# Nanobody mutations at a helical site on a DUF1330 domain

Target, a DUF1330 domain-containing protein from Alphaproteobacteria: MSKGYVVALLKLTNKEHFVNDYATKVPAIIEEFGGRIVARTPNAHFREGKEFSLHVVVEFDDFEKGKEMMNSEKFKTIQEFRRANTDEDNSSFMLLEGGDTIS

Starting nanobody (VHH): QVQLVESGGGLVQAGASLRLSCAASGSIDDFGAYIMGWYRQAPGKQRELVAAIYSGNGKTNYADSVKGRFTISRDRAKNMVYLQMNSLKPEDTAVYYCNFAAFRGDELYRSWGQGTQVTVSS

Folding the sequences together gives this model.
Amino acid sequence: MSKGYVVALLKLTNKEHFVNDYATKVPAIIEEFGGRIVARTPNAHFREGKEFSLHVVVEFDDFEKGKEMMNSEKFKTIQEFRRANTDEDNSSFMLLEGGDTIS
Amino acid sequence: QVQLVESGGGLVQAGASLRLSCAASGSIDDFGAYIMGWYRQAPGKQRELVAAIYSGNGKTNYADSVKGRFTISRDRAKNMVYLQMNSLKPEDTAVYYCNFAAFRGDELYRSWGQGTQVTVSS
């Protein structure tokens, strides 16, 4: 089974609401599907390109569990709280399959 | 814990307007942020999201099929949510349900109203 990765590069529009309504709640939802936050930081120690308010990497041992989370009612709902407090046009949120899939 | 009562449905001709209302009561203040919105269900179809509004900043979300025609709004003091439906089409015929969704920690709480029928004749 391949690992899964959620990568989120976020421009926050309201930090306090983002934290209270999303960031404090979402780790438990991620853990329910076997994921873990392996990086969550405002700081990029090396950067080329666009700046973001927050950089997040979530790892799943099983990519299929990441897909299951993305399709769940809980995660779909908490994502609305994230979207409401981010600049969607200048942010990125994605689920990636682990490994090198371009070969 | 959260009770929702819809009103404003009816039978109208294509091209007409209707305004749905949803009165929310009960333990709304037990939650931080919440989403209120409208879903609809036509006969033989699954219930689908129509519009939603986020309690924190009032940001809205709409299904593609209703964008530009429907507007969700709220009166925070009265715990009311409204759906203004303009340029109604026969395909908008459905039972419309008010919905409340919020989290307590990581647990999703969801409550539904009883529904109000909207029928659009050609």

The site is mostly helical. It comprises target residues H17, D21, K25, A28, I29 and E32, a second stretch with E73, K74, T77, I78, E80, F81, R83, A84 and N85, and the loop residue E88. Residues are numbered sequentially along each chain, without an antibody numbering scheme. All structures and effects on binding described here are computed, not measured.

Initially, the nanobody's CDR1 packs against target D21, E80 and F81. CDR2 reaches target D21, F81 and R83 to N85, while CDR3 covers target K25 to I29 and E73 to F81. Each variant is made from, and compared with, the working design, which is the best one so far. Mutations always refer to the nanobody.

## CDR2 and CDR1 around target F81

Y54R sends computed binding sharply down. The CDR2 tyrosine hydrogen bonds to target D21 and N85 and packs against F81, A84 and N85. With arginine, the complex cannot be placed reliably, so no new contacts can be described. A flexible, charged chain is probably a poor substitute for a ring that combines packing with hydrogen bonding.

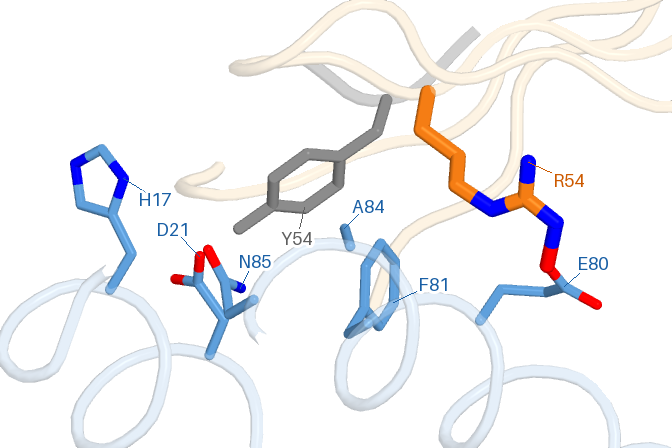
Y54R near target D21, F81, A84 and N85, with the old side chain in gray, the new one in orange and target residues in blue. Each close-up shows one of several predicted models, with close polar atoms joined by dashes; some don't hold up in repeat predictions, and the text doesn't count them.

Y34E scores below the working design. Both tyrosine and glutamate at this CDR1 position only graze target F81, so the contacts do not explain the drop.

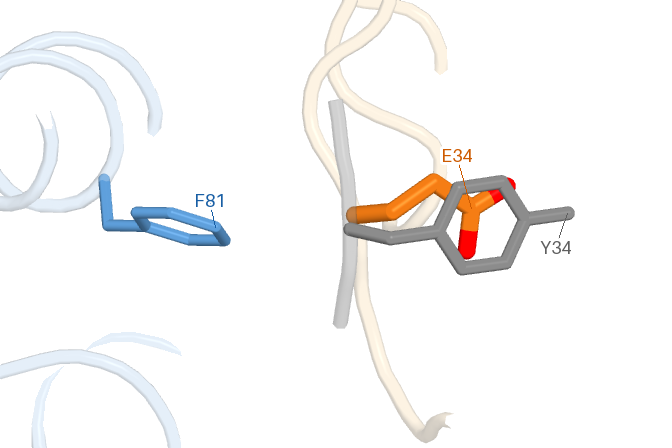
Y34E beside target F81.

## CDR3 across the target helices

F103L+D106A+L108M+R110K is predicted to destabilize the complex. Nanobody F103 packs against target K25, I29, K74, T77, I78 and F81, whereas leucine retains only the I78 packing and adds a backbone hydrogen bond to K25. A106 keeps the backbone hydrogen bond to target K74 but leaves A28, and M108 packs much as leucine does. K110 preserves the salt bridge to target E73 but not the hydrogen bond to T77. Reduced packing at 103 is a plausible cause, although no mutation is isolated here.

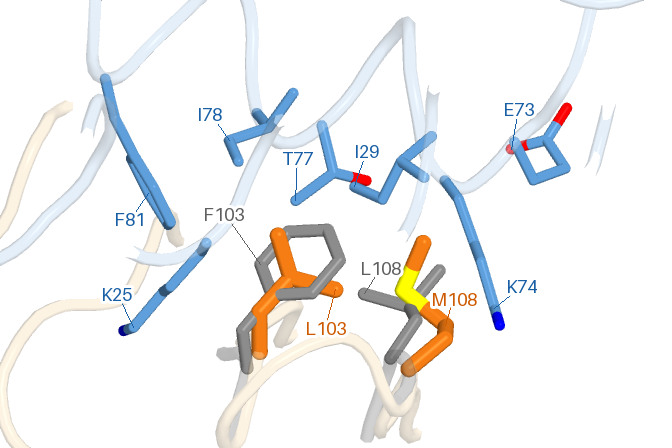
F103L and L108M with target K25, I29, E73, K74, T77, I78 and F81.

## CDR2 near target H17 and D21

G56V leaves computed binding essentially unchanged. Valine packs against target H17, which glycine hardly reaches, but this small added contact appears to be worth little. The mutation is not kept.

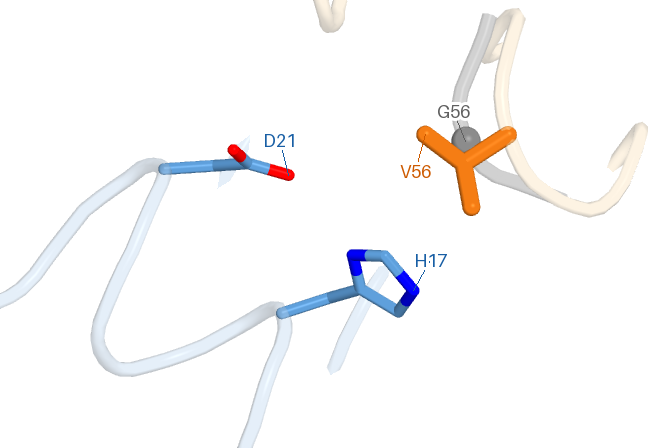
G56V near target H17 and D21.

With Y54H, computed binding goes down. Histidine still packs against target F81 and A84, but both of the tyrosine's hydrogen bonds disappear, along with its packing on N85. The smaller ring seems able to supply some of the packing without reaching the polar partners.

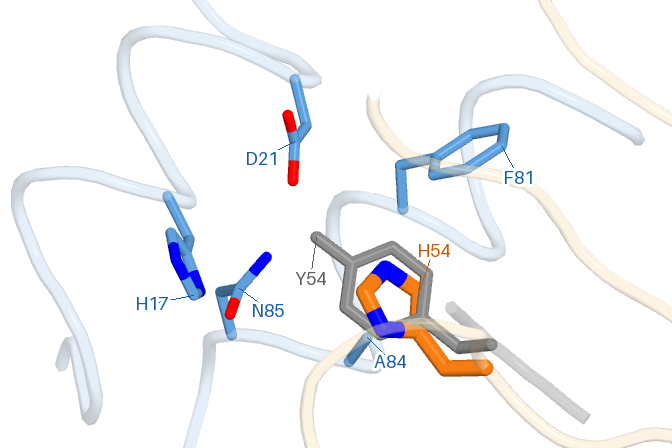
Y54H with target H17, D21, F81, A84 and N85.

## CDR3 beside target E73 and T77

R110I scores above the working design and is carried forward. Arginine forms a salt bridge with target E73 and a hydrogen bond to T77, while isoleucine packs against both. Elsewhere, nanobody W112 gains a hydrogen bond to target E73 and nanobody N61 packs on target R83, although A33 and F103 of the nanobody lose some packing. The arginine's polar contacts are evidently replaceable, perhaps because exposed charges are already well satisfied by water. The gain may also reflect the wider rearrangement.

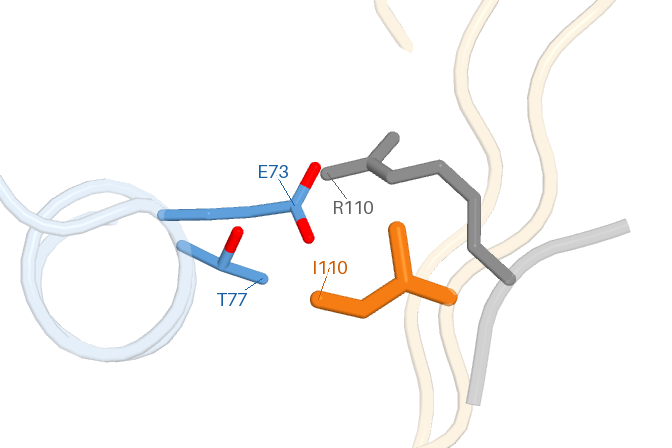
R110I beside target E73 and T77.

## The loops surrounding target F81

A33L+I35V+Y54T+I110K scores far below the working design. In CDR1, L33 packs on target D21 and F81, which alanine now only brushes, and V35 keeps the isoleucine's contacts with target E80 and F81. K110 restores a salt bridge to target E73, while nanobody W112 loses its hydrogen bond there. The largest change is at 54, where tyrosine hydrogen bonds to target H17 and D21 and packs widely, but threonine makes only glancing contact with E80 and A84. That loss is the likeliest cause, though this variant alone cannot establish it.

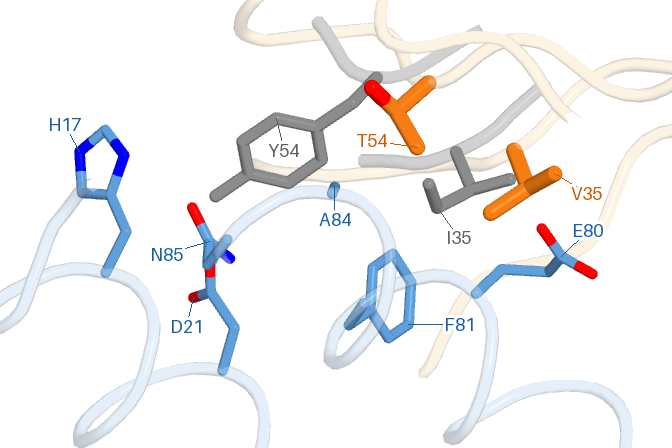
Y54T and I35V with target H17, D21, E80, F81, A84 and N85.

F103K is predicted to destabilize the complex severely. In the working design, the phenylalanine lies against target K25, I78 and F81, and the lysine variant yields no dependable binding arrangement. The likely problem is that a positive charge replaces an aromatic ring on a largely nonpolar patch flanked by target lysines.

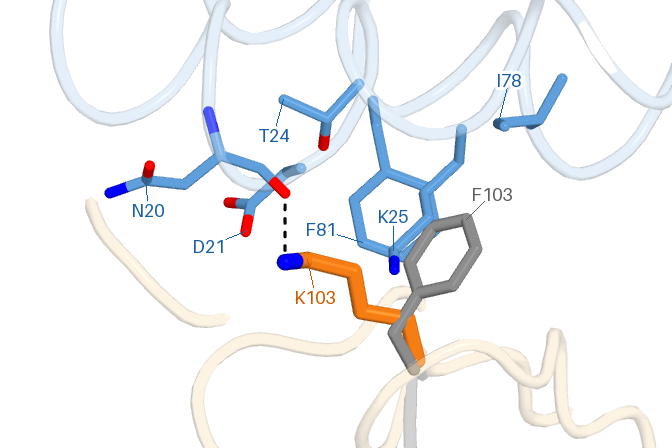
F103K with target N20, D21, T24, K25, I78 and F81.

## Position 56 and accompanying CDR2 and CDR3 sites

G56R raises computed binding and joins R110I in the working design. Where glycine makes almost no contact, arginine packs on target H17 and forms a salt bridge with D21. Nanobody A52 also gains packing on target E80, and the backbone of nanobody G105 hydrogen bonds to target K25. Since valine reaches H17 without benefit, the charge pair with D21 is the more likely source of the gain.

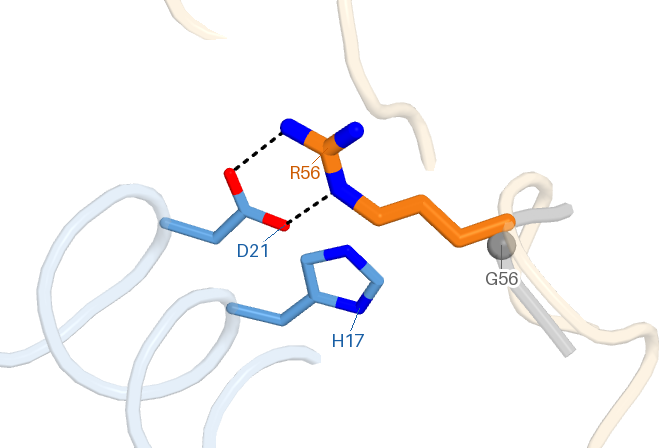
G56R near target H17 and D21.

Computed binding falls with R56E+N61S+F103W+D106T. E56 still packs on target H17, but it cannot pair with the acidic D21. S61 trades packing on target R83 for a hydrogen bond to E80. W103 keeps the contacts with target K25 and I78, and adds F81 packing along with packing and a hydrogen bond to D21, the latter through the target backbone. T106 gives up the aspartate's current salt bridge with target K25, and the bond from nanobody G105 to K25 also goes. The charge reversal at 56 is a reasonable suspect, but the effect of each mutation, including the tryptophan, remains unresolved.

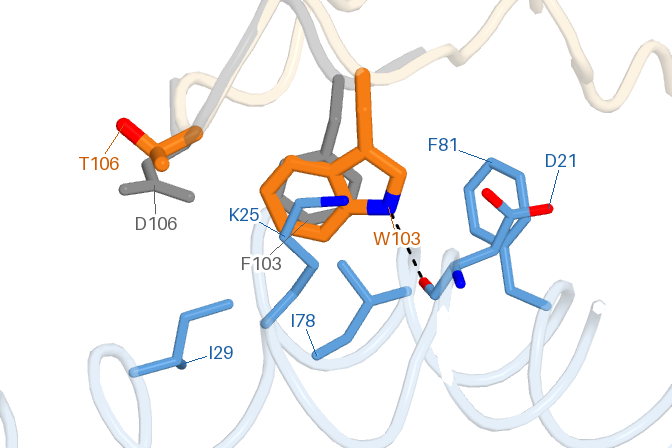
F103W and D106T with target D21, K25, I29, I78 and F81.

## CDR2 around target A84

K59H scores level with the working design and is not adopted. Lysine hydrogen bonds to the backbone of target R83 and T86 and packs on A84, while histidine keeps only the packing. Those hydrogen bonds appear to contribute little net stability.

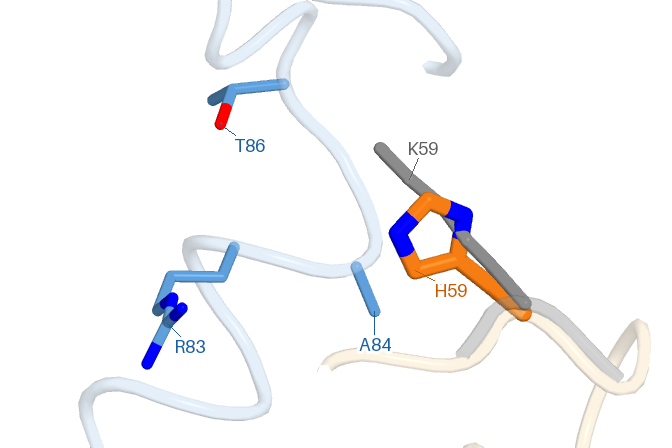
K59H near target R83, A84 and T86.

Y54T on its own drives computed binding far down. Threonine packs only on target A84, losing the hydrogen bonds to D21 and N85 and the packing on F81 and N85. Two CDR3 contacts also disappear, from G105 to target K25 and from I110 to target T77. The short side chain apparently cannot span the space that tyrosine fills, which supports its suspected role in the earlier combination.

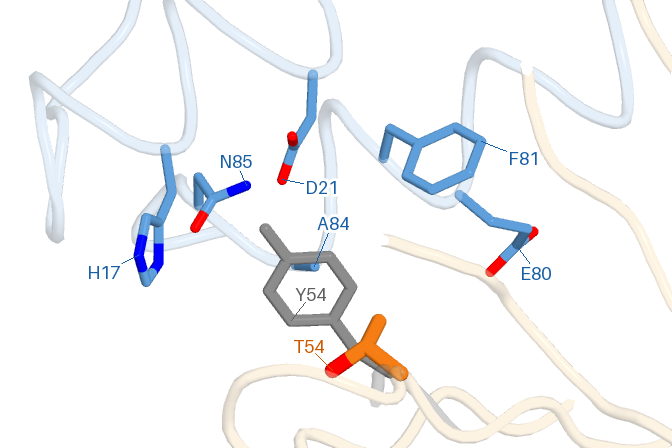
Y54T with target H17, D21, E80, F81, A84 and N85.

## Contacts with target K25, F81 and R83

D106T makes no appreciable difference to computed binding and is not kept. The CDR3 aspartate forms a salt bridge with target K25, whereas threonine has no persistent target contact. This charge pair therefore seems dispensable.

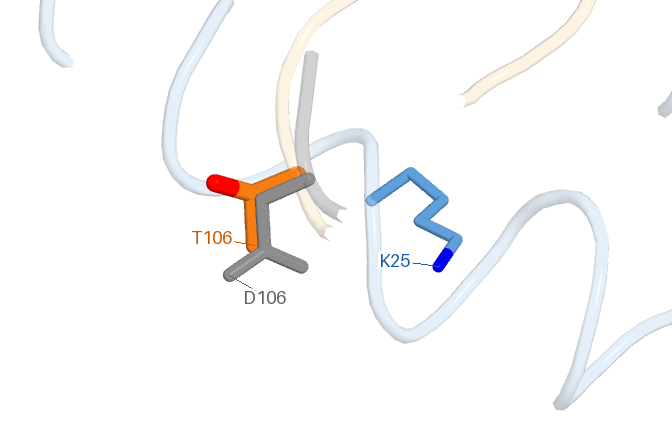
D106T beside target K25.

Y34I also scores about the same, and tyrosine stays. Like tyrosine and glutamate, isoleucine only skims target F81. Its tolerance suggests that the earlier penalty comes from glutamate's charge or polarity rather than from loss of the ring.

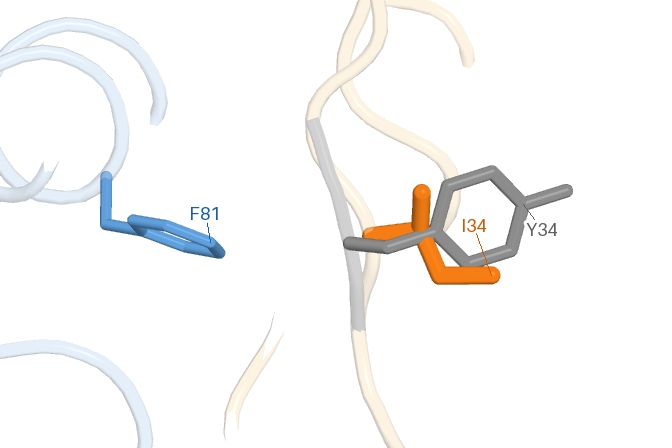
Y34I beside target F81.

N61D is predicted to leave the stability of the complex largely unaltered and is not carried forward. Asparagine at this CDR2 position packs on target R83. Aspartate forms a salt bridge with that arginine but also sits close to the acidic target residues E80 and E88, so attraction and repulsion may cancel.

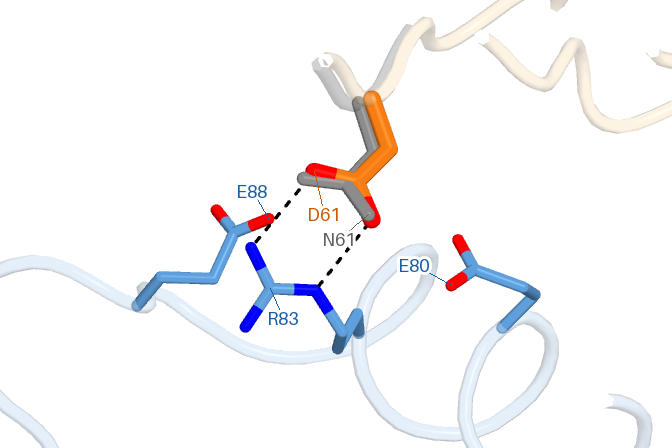
N61D among target E80, R83 and E88.

## Contacts spanning the three CDRs

I35L+K59H+D106T+I110K is predicted to stabilize the complex, and all four mutations are carried forward. L35 adds target T77 to the isoleucine's packing on E80 and F81. H59 loses the lysine's backbone hydrogen bonds but packs on target R83 and A84 and hydrogen bonds to E88. T106 exchanges the salt bridge for packing on target K25 and A28 and a backbone hydrogen bond to K74. K110 replaces packing on target E73 and T77 with a salt bridge to E73. Elsewhere, nanobody A33 and N57 gain contacts, while nanobody A52 and W112 lose theirs.

K59H and D106T are each neutral alone, and both make more contacts here, suggesting that their fit depends on the other changes. I35L and I110K are not tested singly, so the gain can only be assigned to the set.

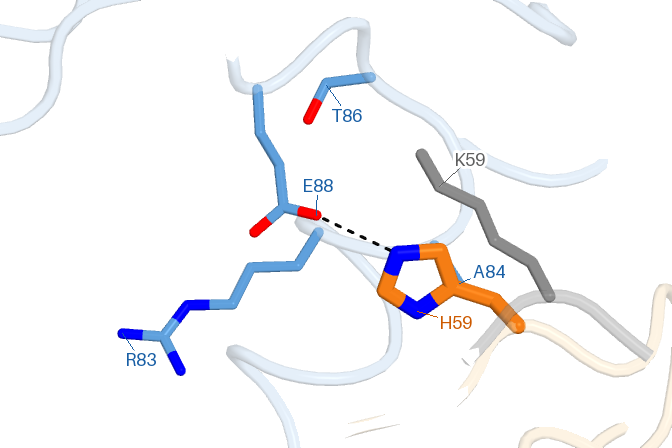
K59H near target R83, A84, T86 and E88.

## The resulting interface

This variant is the best design overall: QVQLVESGGGLVQAGASLRLSCAASGSIDDFGAYLMGWYRQAPGKQRELVAAIYSRNGHTNYADSVKGRFTISRDRAKNMVYLQMNSLKPEDTAVYYCNFAAFRGTELYKSWGQGTQVTVSS

It differs from the start by I35L+G56R+K59H+D106T+R110K. Its computed binding is far above that of the starting nanobody, and its modelled interface is well defined.

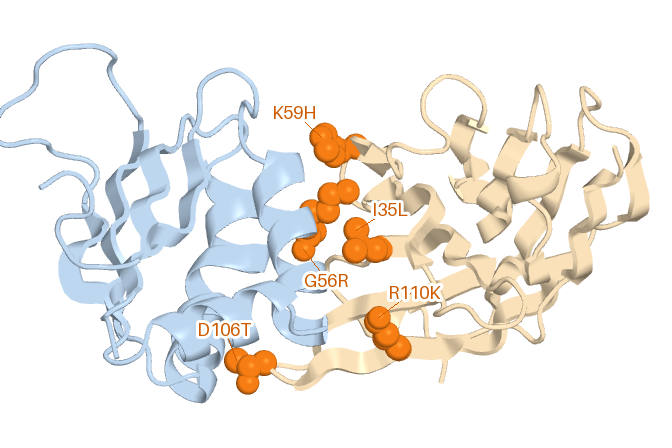
The whole final complex, with the target in pale blue, the nanobody in pale orange and side chains that differ from the start as orange spheres.

## What the predictions favor

The predictions favor two aromatic anchors on the nanobody. Y54 packs on target F81 and A84 while hydrogen bonding to D21 and N85, and arginine, histidine and threonine all score below it. F103 covers the nonpolar surface around target I29, I78 and F81. Lysine is strongly disfavored there, while leucine and tryptophan appear only in combinations that score lower.

Beside these anchors, arginine is favored at nanobody position 56, where it pairs with target D21. The best design also places leucines at 35 and 108 against the target helix bearing T77, histidine at 59 near target R83 and E88, and threonine at 106 against target K25 and A28, though none has a demonstrated individual benefit. Position 110 accommodates either isoleucine packing or, in the final combination, a lysine paired with target E73.

The changes to avoid are shrinking or charging the aromatic anchors, placing glutamate at nanobody position 34 and, less certainly, placing it at 56 near target D21. A salt bridge alone does not guarantee better computed binding: the one from nanobody position 106 is expendable, and the one from 61 brings no gain with target E80 and E88 so close.